Mutating a nanobody against a DUF4242 domain-containing protein

The target is a DUF4242 domain-containing protein from Candidatus Pelagibacterales.

Target sequence: MKNYMVTHTFKSKEAKAKMIEVTGSMSMEDMTKAMTSENAKCQMSWSTPGDNLTMYCWWKGTDPDAINKQLESMNDFYEPHKFVECTDDIIDFNA

Starting nanobody, numbered sequentially along the chain: DVQLQASGGGSVQAGGSLRLSCVASQNVDDFFELGWYRQVPGSQRERVALILGKYGRYAGSVEGRFTISRDNAKNSIYLQMNNLKPEDSAVYYCRARDTGDYWGQGTQVTVSS

A model of the two together, with the target as the first chain:
Amino acid sequence: MKNYMVTHTFKSKEAKAKMIEVTGSMSMEDMTKAMTSENAKCQMSWSTPGDNLTMYCWWKGTDPDAINKQLESMNDFYEPHKFVECTDDIIDFNA
Amino acid sequence: DVQLQASGGGSVQAGGSLRLSCVASQNVDDFFELGWYRQVPGSQRERVALILGKYGRYAGSVEGRFTISRDNAKNSIYLQMNNLKPEDSAVYYCRARDTGDYWGQGTQVTVSS
Repeated sequence: MKNYMVTHTFKSKEAKAKMIEVTGSMSMEDMTKAMTSENAKCQMSWSTPGDNLTMYCWWKGTDPDAINKQLESMNDFYEPHKFVECTDDIIDFNA
Repeated sequence: DVQLQASGGGSVQAGGSLRLSCVASQNVDDFFELGWYRQVPGSQRERVALILGKYGRYAGSVEGRFTISRDNAKNSIYLQMNNLKPEDSAVYYCRARDTGDYWGQGTQVTVSS
């Protein structure tokens, strides 16, 4: 499993609004399941406010294709994701 | 291991209706996503309908004609297909996702004009 900083970009404001509606109907348990498999697991997610179309997520995954597969039912809301592989050297100033 | 058993396919005249069923080996409320896909020989499997959270989503070609639903008491997922067209002919597969990804064995739908 490798660390990825992943940029998710919604195709439009309408796509962002629809995703918020869909995920707002889901429990945290279901959202966790949607973001977790043997080959991909989202660690943290940051949304941007208002009409900004960007989300930033820290993923652990075997490769970018595993993360894309994990998100396959949601990917039609997004432009192709951008992946930046990161090291295992994580500094948590609040730990 | 999760098992899904699809049924309810058959032959029907255009304009007719069918109801597909998929019985899971566990409570369907355990899955974050439930869906129906279809495949015509020589083509890739395409998503027809899904339930994600409380919302159903449909392929444009079936919207208004097909309805996905579930019955937690029967561990079942349904696809009600109305106003069937010859282009709806395919093998239909149910799918359930939690941290795993599970597929039914398929059920054939044939719509004649």

All structures and binding outcomes here are predictions from computed models, not measurements.

1. Is binding impaired by R95G in the starting nanobody, the first parent? Yes, it is predicted to be severely impaired. Arg95 in CDR3 forms a salt bridge with the target's Glu72, and the mutant has no reliable pose. Glycine removes the charge and adds backbone flexibility, and either could contribute.

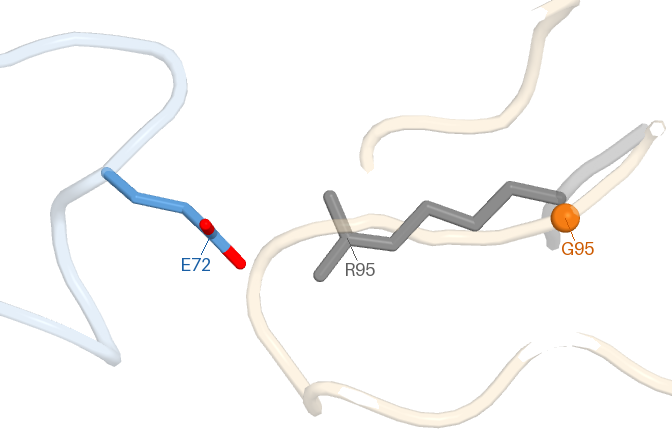
R95G overlaid on the parent's pose near target Glu72, with the old side chain gray, the new one orange and target residues blue. Here and below, any dashes link polar atoms that lie close in one sampled model; the text follows the consensus of the predictions, so the two can differ.

2. Does F31W weaken binding? Yes, sharply, according to the prediction. Phe31 in CDR1 makes no steady contact with the target, yet the mutant cannot be placed with confidence. The contacts do not explain this, though the larger ring may disturb the loop.

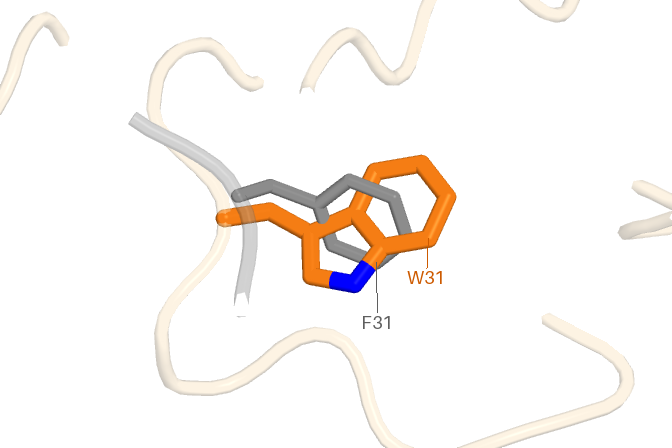
F31W, with no target residue near enough to draw.

3. What's the binding verdict on G53I with Y55H? Unfavorable: much weaker predicted binding. In CDR2, Gly53 grazes the target's Ser25 and Met26, while Tyr55 rests against Glu21, Val22 and Ser25. The mutant has no dependable pose. Isoleucine may crowd the loop, or histidine may pack poorly, but the pairing leaves the cause open.

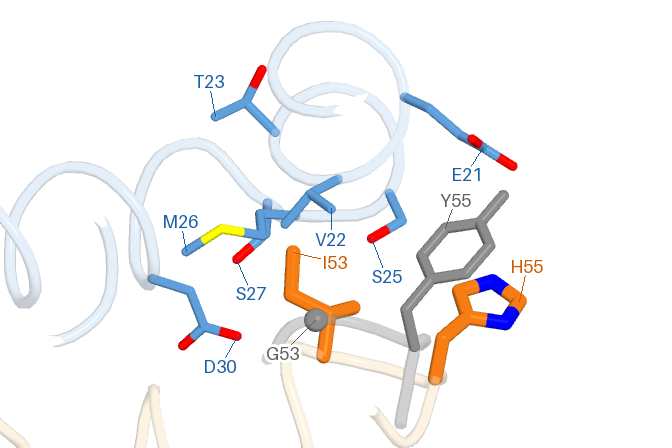
G53I and Y55H overlaid on the parent's pose near target Glu21, Val22, Ser25 and Met26.

4. Is binding impaired by F32E? Yes, the model has it greatly impaired. Phe32 in CDR1 lies against the target's Asp30, Lys33 and Ala34, and no convincing pose emerges with glutamate. Replacing a broad nonpolar ring with a negative charge beside that aspartate is probably costly, even with a lysine nearby.

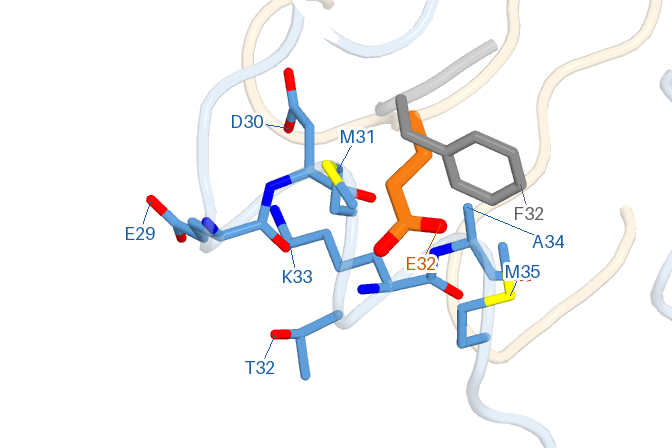
F32E overlaid on the parent's pose near target Asp30, Lys33 and Ala34.

5. Does R95T weaken binding? Yes, it is predicted to. Threonine makes no steady target contact, so the salt bridge to Glu72 is gone, and the binder's Leu52 also loses the target's Met26. Together with the glycine mutant, this suggests that position 95 benefits from a long, positive side chain.

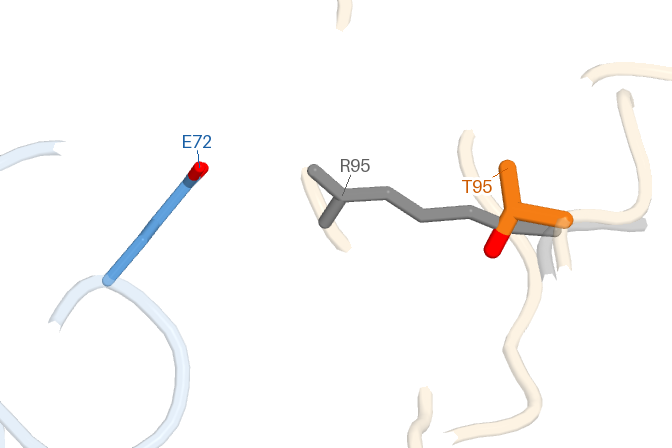
R95T and target Glu72.

6. What's the binding verdict on Y55V? Favorable: stronger predicted binding. Valine keeps tyrosine's packing against Glu21 and Val22 on a target helix but gives up Ser25, while the binder's Leu52 gains contact with the target's Ser73. A compact nonpolar side chain may let CDR2 settle better. This mutant becomes the parent.

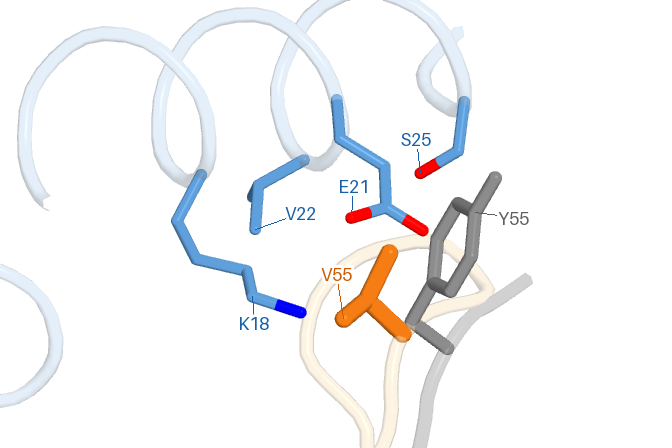
Y55V with target Lys18, Glu21, Val22 and Ser25.

7. Is binding impaired by L52F? Yes, the prediction is weaker binding. Leu52 in CDR2 nestles against the target's Val22, Ser73 and Met74. Phenylalanine keeps these and adds Met26, but the binder's Phe32 loses that same methionine. The larger ring may gain its contact at a neighbor's expense.

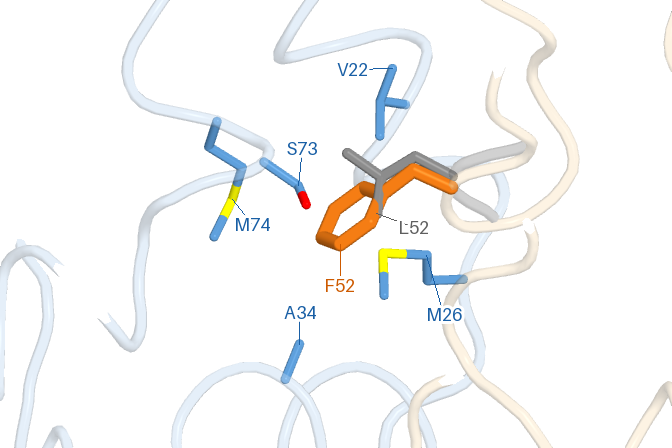
L52F with target Val22, Met26, Ser73 and Met74.

8. Does F32M with R97H weaken binding? Yes, predicted binding falls steeply. In the parent, Phe32 covers the target's Met26, Asp30, Lys33 and Ala34, and Arg97 in CDR3 hydrogen-bonds to Ser73 and the backbone of Gln70. The mutant has no reliable pose. Methionine lacks the flat ring and histidine lacks arginine's reach, so either could be responsible.

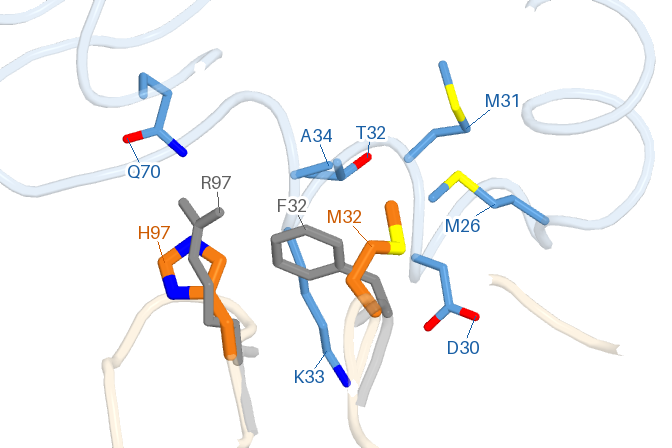
F32M and R97H overlaid on the parent's pose near target Met26, Asp30, Lys33, Ala34 and Gln70.

9. What's the binding verdict on T99D? Indifferent: no real change is predicted. Thr99 in CDR3 packs against the target's Lys33, whereas aspartate only brushes it. Opposite charges might seem a natural match, but no salt bridge appears. The parent keeps threonine.

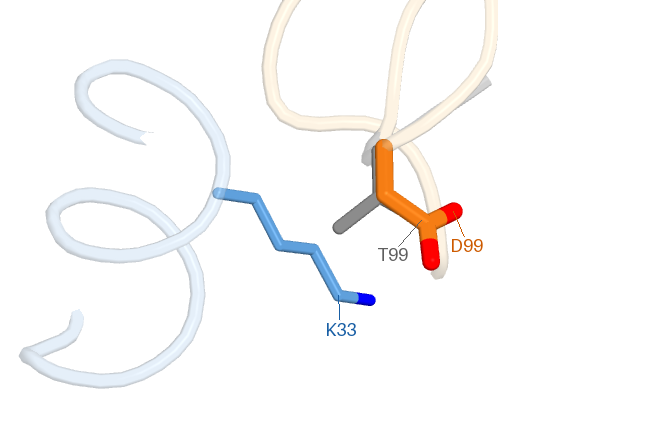
T99D and target Lys33.

10. Is binding impaired by F32I? Yes, in the model it is. Isoleucine still meets the target's Asp30, Lys33 and Ala34 but misses Met26. The binder also loses the hydrogen bond from its own Asp30 backbone to Lys33, and both Leu52 and Arg97 lose contact with the target's Ser73. Nonpolar character alone seems insufficient here, and a broad ring may help seat the other loops.

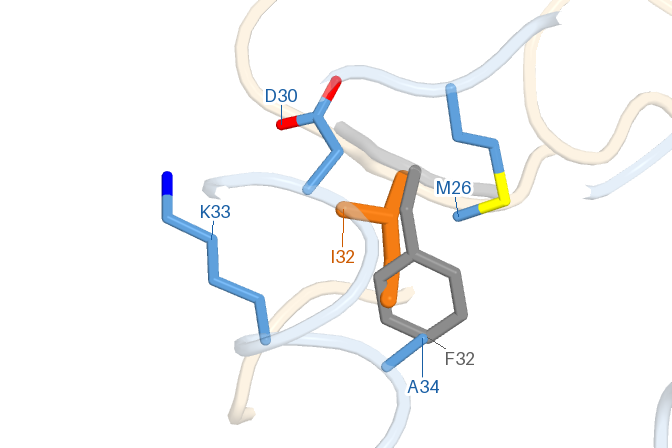
F32I with target Met26, Asp30, Lys33 and Ala34.

11. Does G53P with T99A weaken binding? Yes, by a wide predicted margin. The parent's Gly53 sits lightly against the target's Ser25 and Met26, and Thr99 leans on Lys33; the mutant cannot be confidently positioned. Since position 99 tolerates aspartate, proline's rigid backbone is the likelier cause, though neither mutation is tested alone.

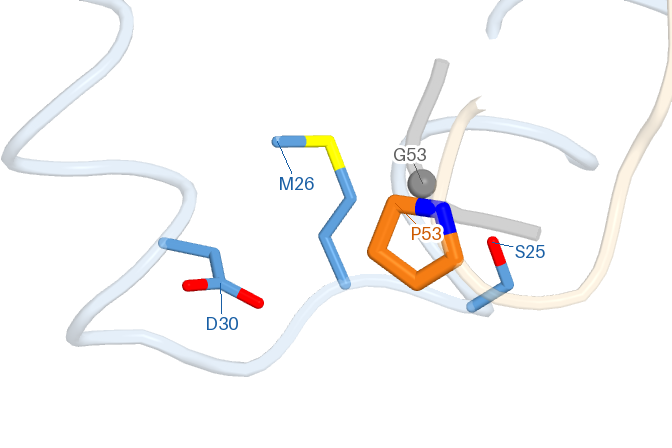
G53P with target Ser25, Met26 and Asp30.

12. What's the binding verdict on K54R? Indifferent: predicted binding is about the same. At this CDR2 position, both residues pack against the target's Ser25 and hydrogen-bond to it through their backbone, which may explain the tolerance. The binder's Leu52 loses the target's Ser73 without evident cost. Lysine stays.

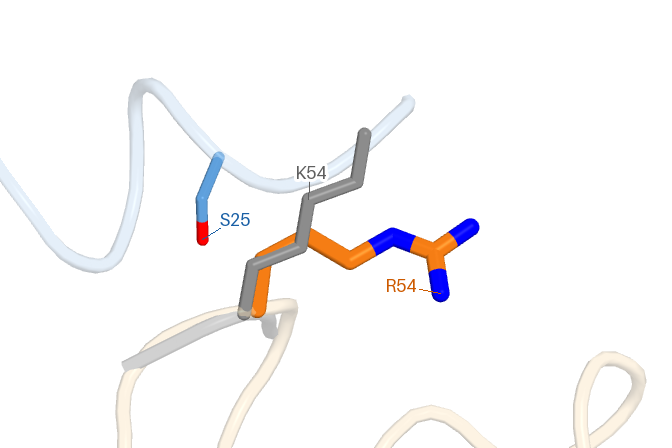
K54R and target Ser25.

13. Is binding impaired by D98Y? Yes, it is expected to suffer. Tyrosine touches the target's Lys33, as Asp98 in CDR3 does, but elsewhere the binder's Phe32 loses Met26 and its Leu52 loses Ser73. The bulky ring may nudge the interface, and any attraction between aspartate and lysine is gone.

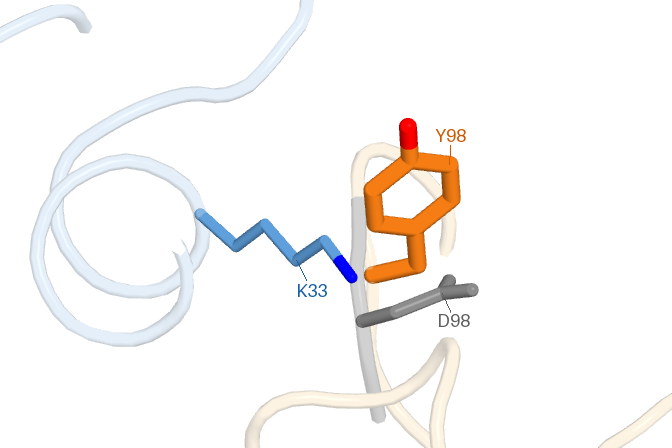
D98Y and target Lys33.

14. Does D29E with R57S weaken binding? No, the pair is predicted to strengthen it. Position 29 in CDR1 has no steady target contact before or after. In CDR2, serine gives up Arg57's salt bridge to the target's Asp76 and its packing on Phe77, and just grazes Lys18. However, the binder's Val55 now packs against Lys18, the Gly56 backbone hydrogen-bonds to it, and Leu50 replaces Leu52 against the target's Ser73. CDR2 may fit better without the long arginine, but neither mutation can be credited alone. Both pass into the new parent.

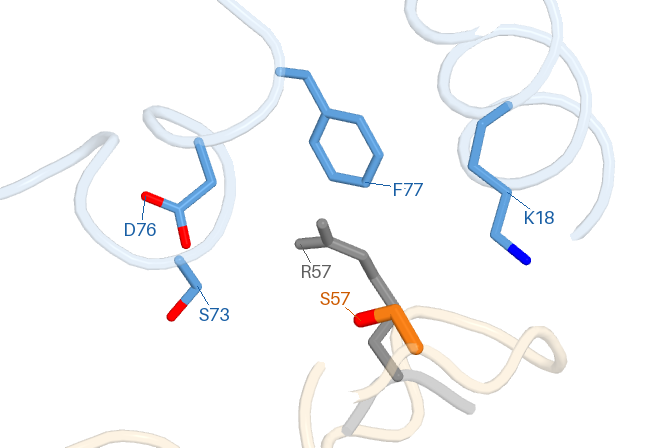
R57S with target Lys18, Ser73, Asp76 and Phe77.

15. What's the binding verdict on F32W? Favorable: the model gives stronger binding. Tryptophan keeps the target's Asp30, Lys33 and Ala34 and trades Met26 for Met74, while the binder's framework Tyr37 gains a hydrogen bond to the target's Ser73. The larger ring plausibly spans the space between target helices better, consistent with the poorer results for smaller replacements. This mutant becomes the parent.

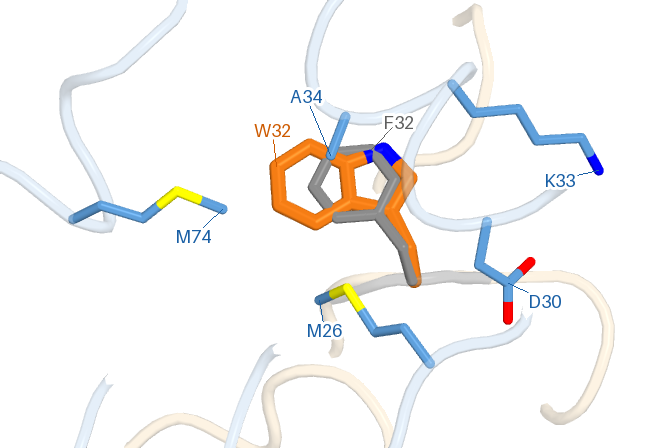
F32W with target Met26, Asp30, Lys33, Ala34 and Met74.

16. Is binding impaired by R97L? Yes, heavily, the model predicts. Arg97 hydrogen-bonds to the target's Ser73, whereas leucine finds no steady contact. The pose shifts, and the binder's Tyr37 also loses its bond to Ser73. Arginine's long, polar side chain appears to help anchor the nanobody.

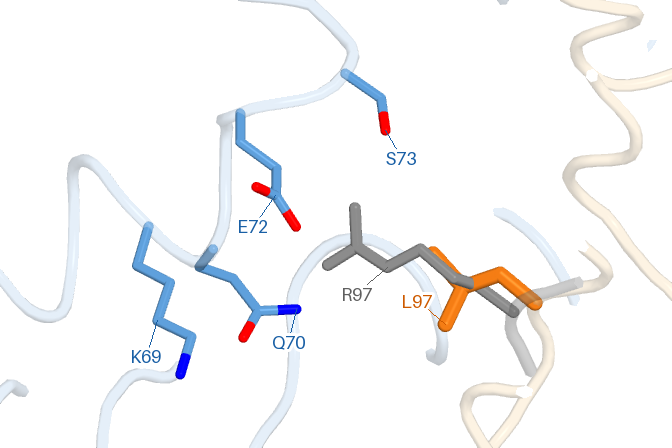
R97L with target Lys69, Gln70, Glu72 and Ser73.

17. Does R97E weaken binding? Yes, the predicted loss is large, and no trustworthy pose is found. Glutamate cannot donate arginine's hydrogen bond to the target's Ser73, and it may be repelled by the nearby Glu72. Polarity alone does not seem to be enough.

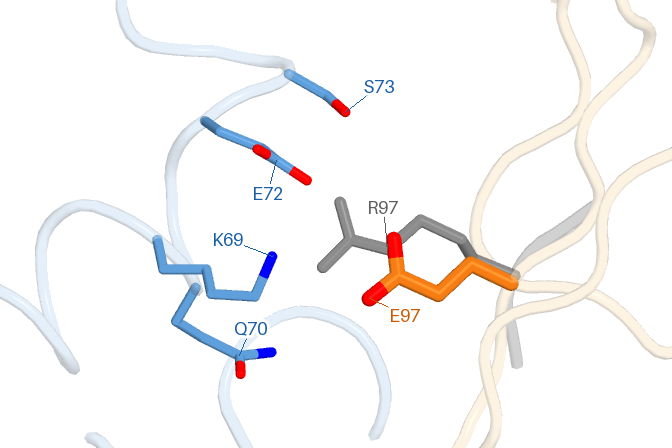
R97E overlaid on the parent's pose near target Lys69, Gln70, Glu72 and Ser73.

18. What's the binding verdict on G56V? Indifferent: predicted binding holds steady. Valine keeps this CDR2 position's hydrogen bond to the target's Lys18, probably because the backbone makes it. The binder's Asp30 gains a backbone bond to the target's Lys33, and its Thr99 reaches Thr36, with no clear benefit. The parent keeps glycine.

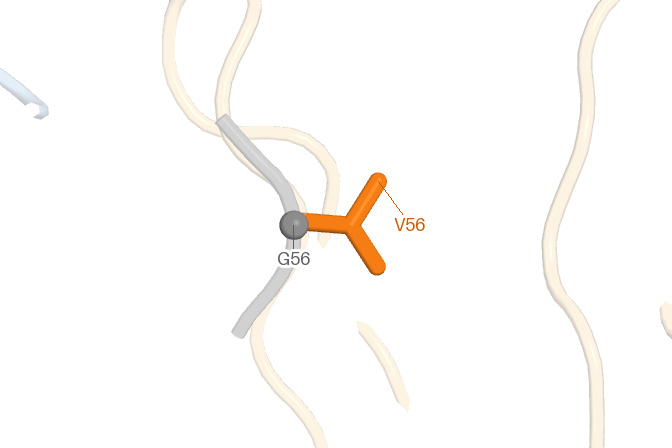
G56V, with no target residue near enough to draw.

The best design overall is mutant 15, which carries D29E, F32W, Y55V and R57S. It has a confidently modeled interface and is predicted to bind far better than the starting nanobody.

Final sequence: DVQLQASGGGSVQAGGSLRLSCVASQNVEDFWELGWYRQVPGSQRERVALILGKVGSYAGSVEGRFTISRDNAKNSIYLQMNNLKPEDSAVYYCRARDTGDYWGQGTQVTVSS

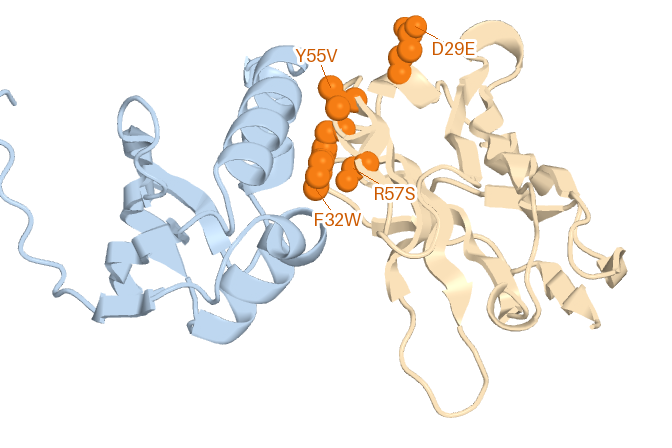
The final complex, with the target pale blue, the binder pale orange and side chains that differ from the start as orange spheres.

On this largely helical site, the predictions favor a large aromatic side chain at binder position 32, with tryptophan the best tried, against the target's Asp30, Lys33, Ala34 and Met74. They favor arginine at 95 to pair with Glu72, and at 97 to hydrogen-bond to Ser73. The binder's Glu33 and Tyr37 also bond to that serine, and its Arg47 pairs with the target's Asp76, though these positions are never varied.

In CDR2, the predictions favor modest nonpolar side chains, Leu52 and Val55, against the target's Val22. Positions 54 and 56 bond through their backbones and tolerate the replacements tried, while the salt bridge from position 57 appears dispensable.

The models argue against a smaller or acidic side chain at 32, against losing either CDR3 arginine, and against extra bulk at 31, 52 or 98. Gly53 is also safest kept, although its replacements are seen only in double mutants.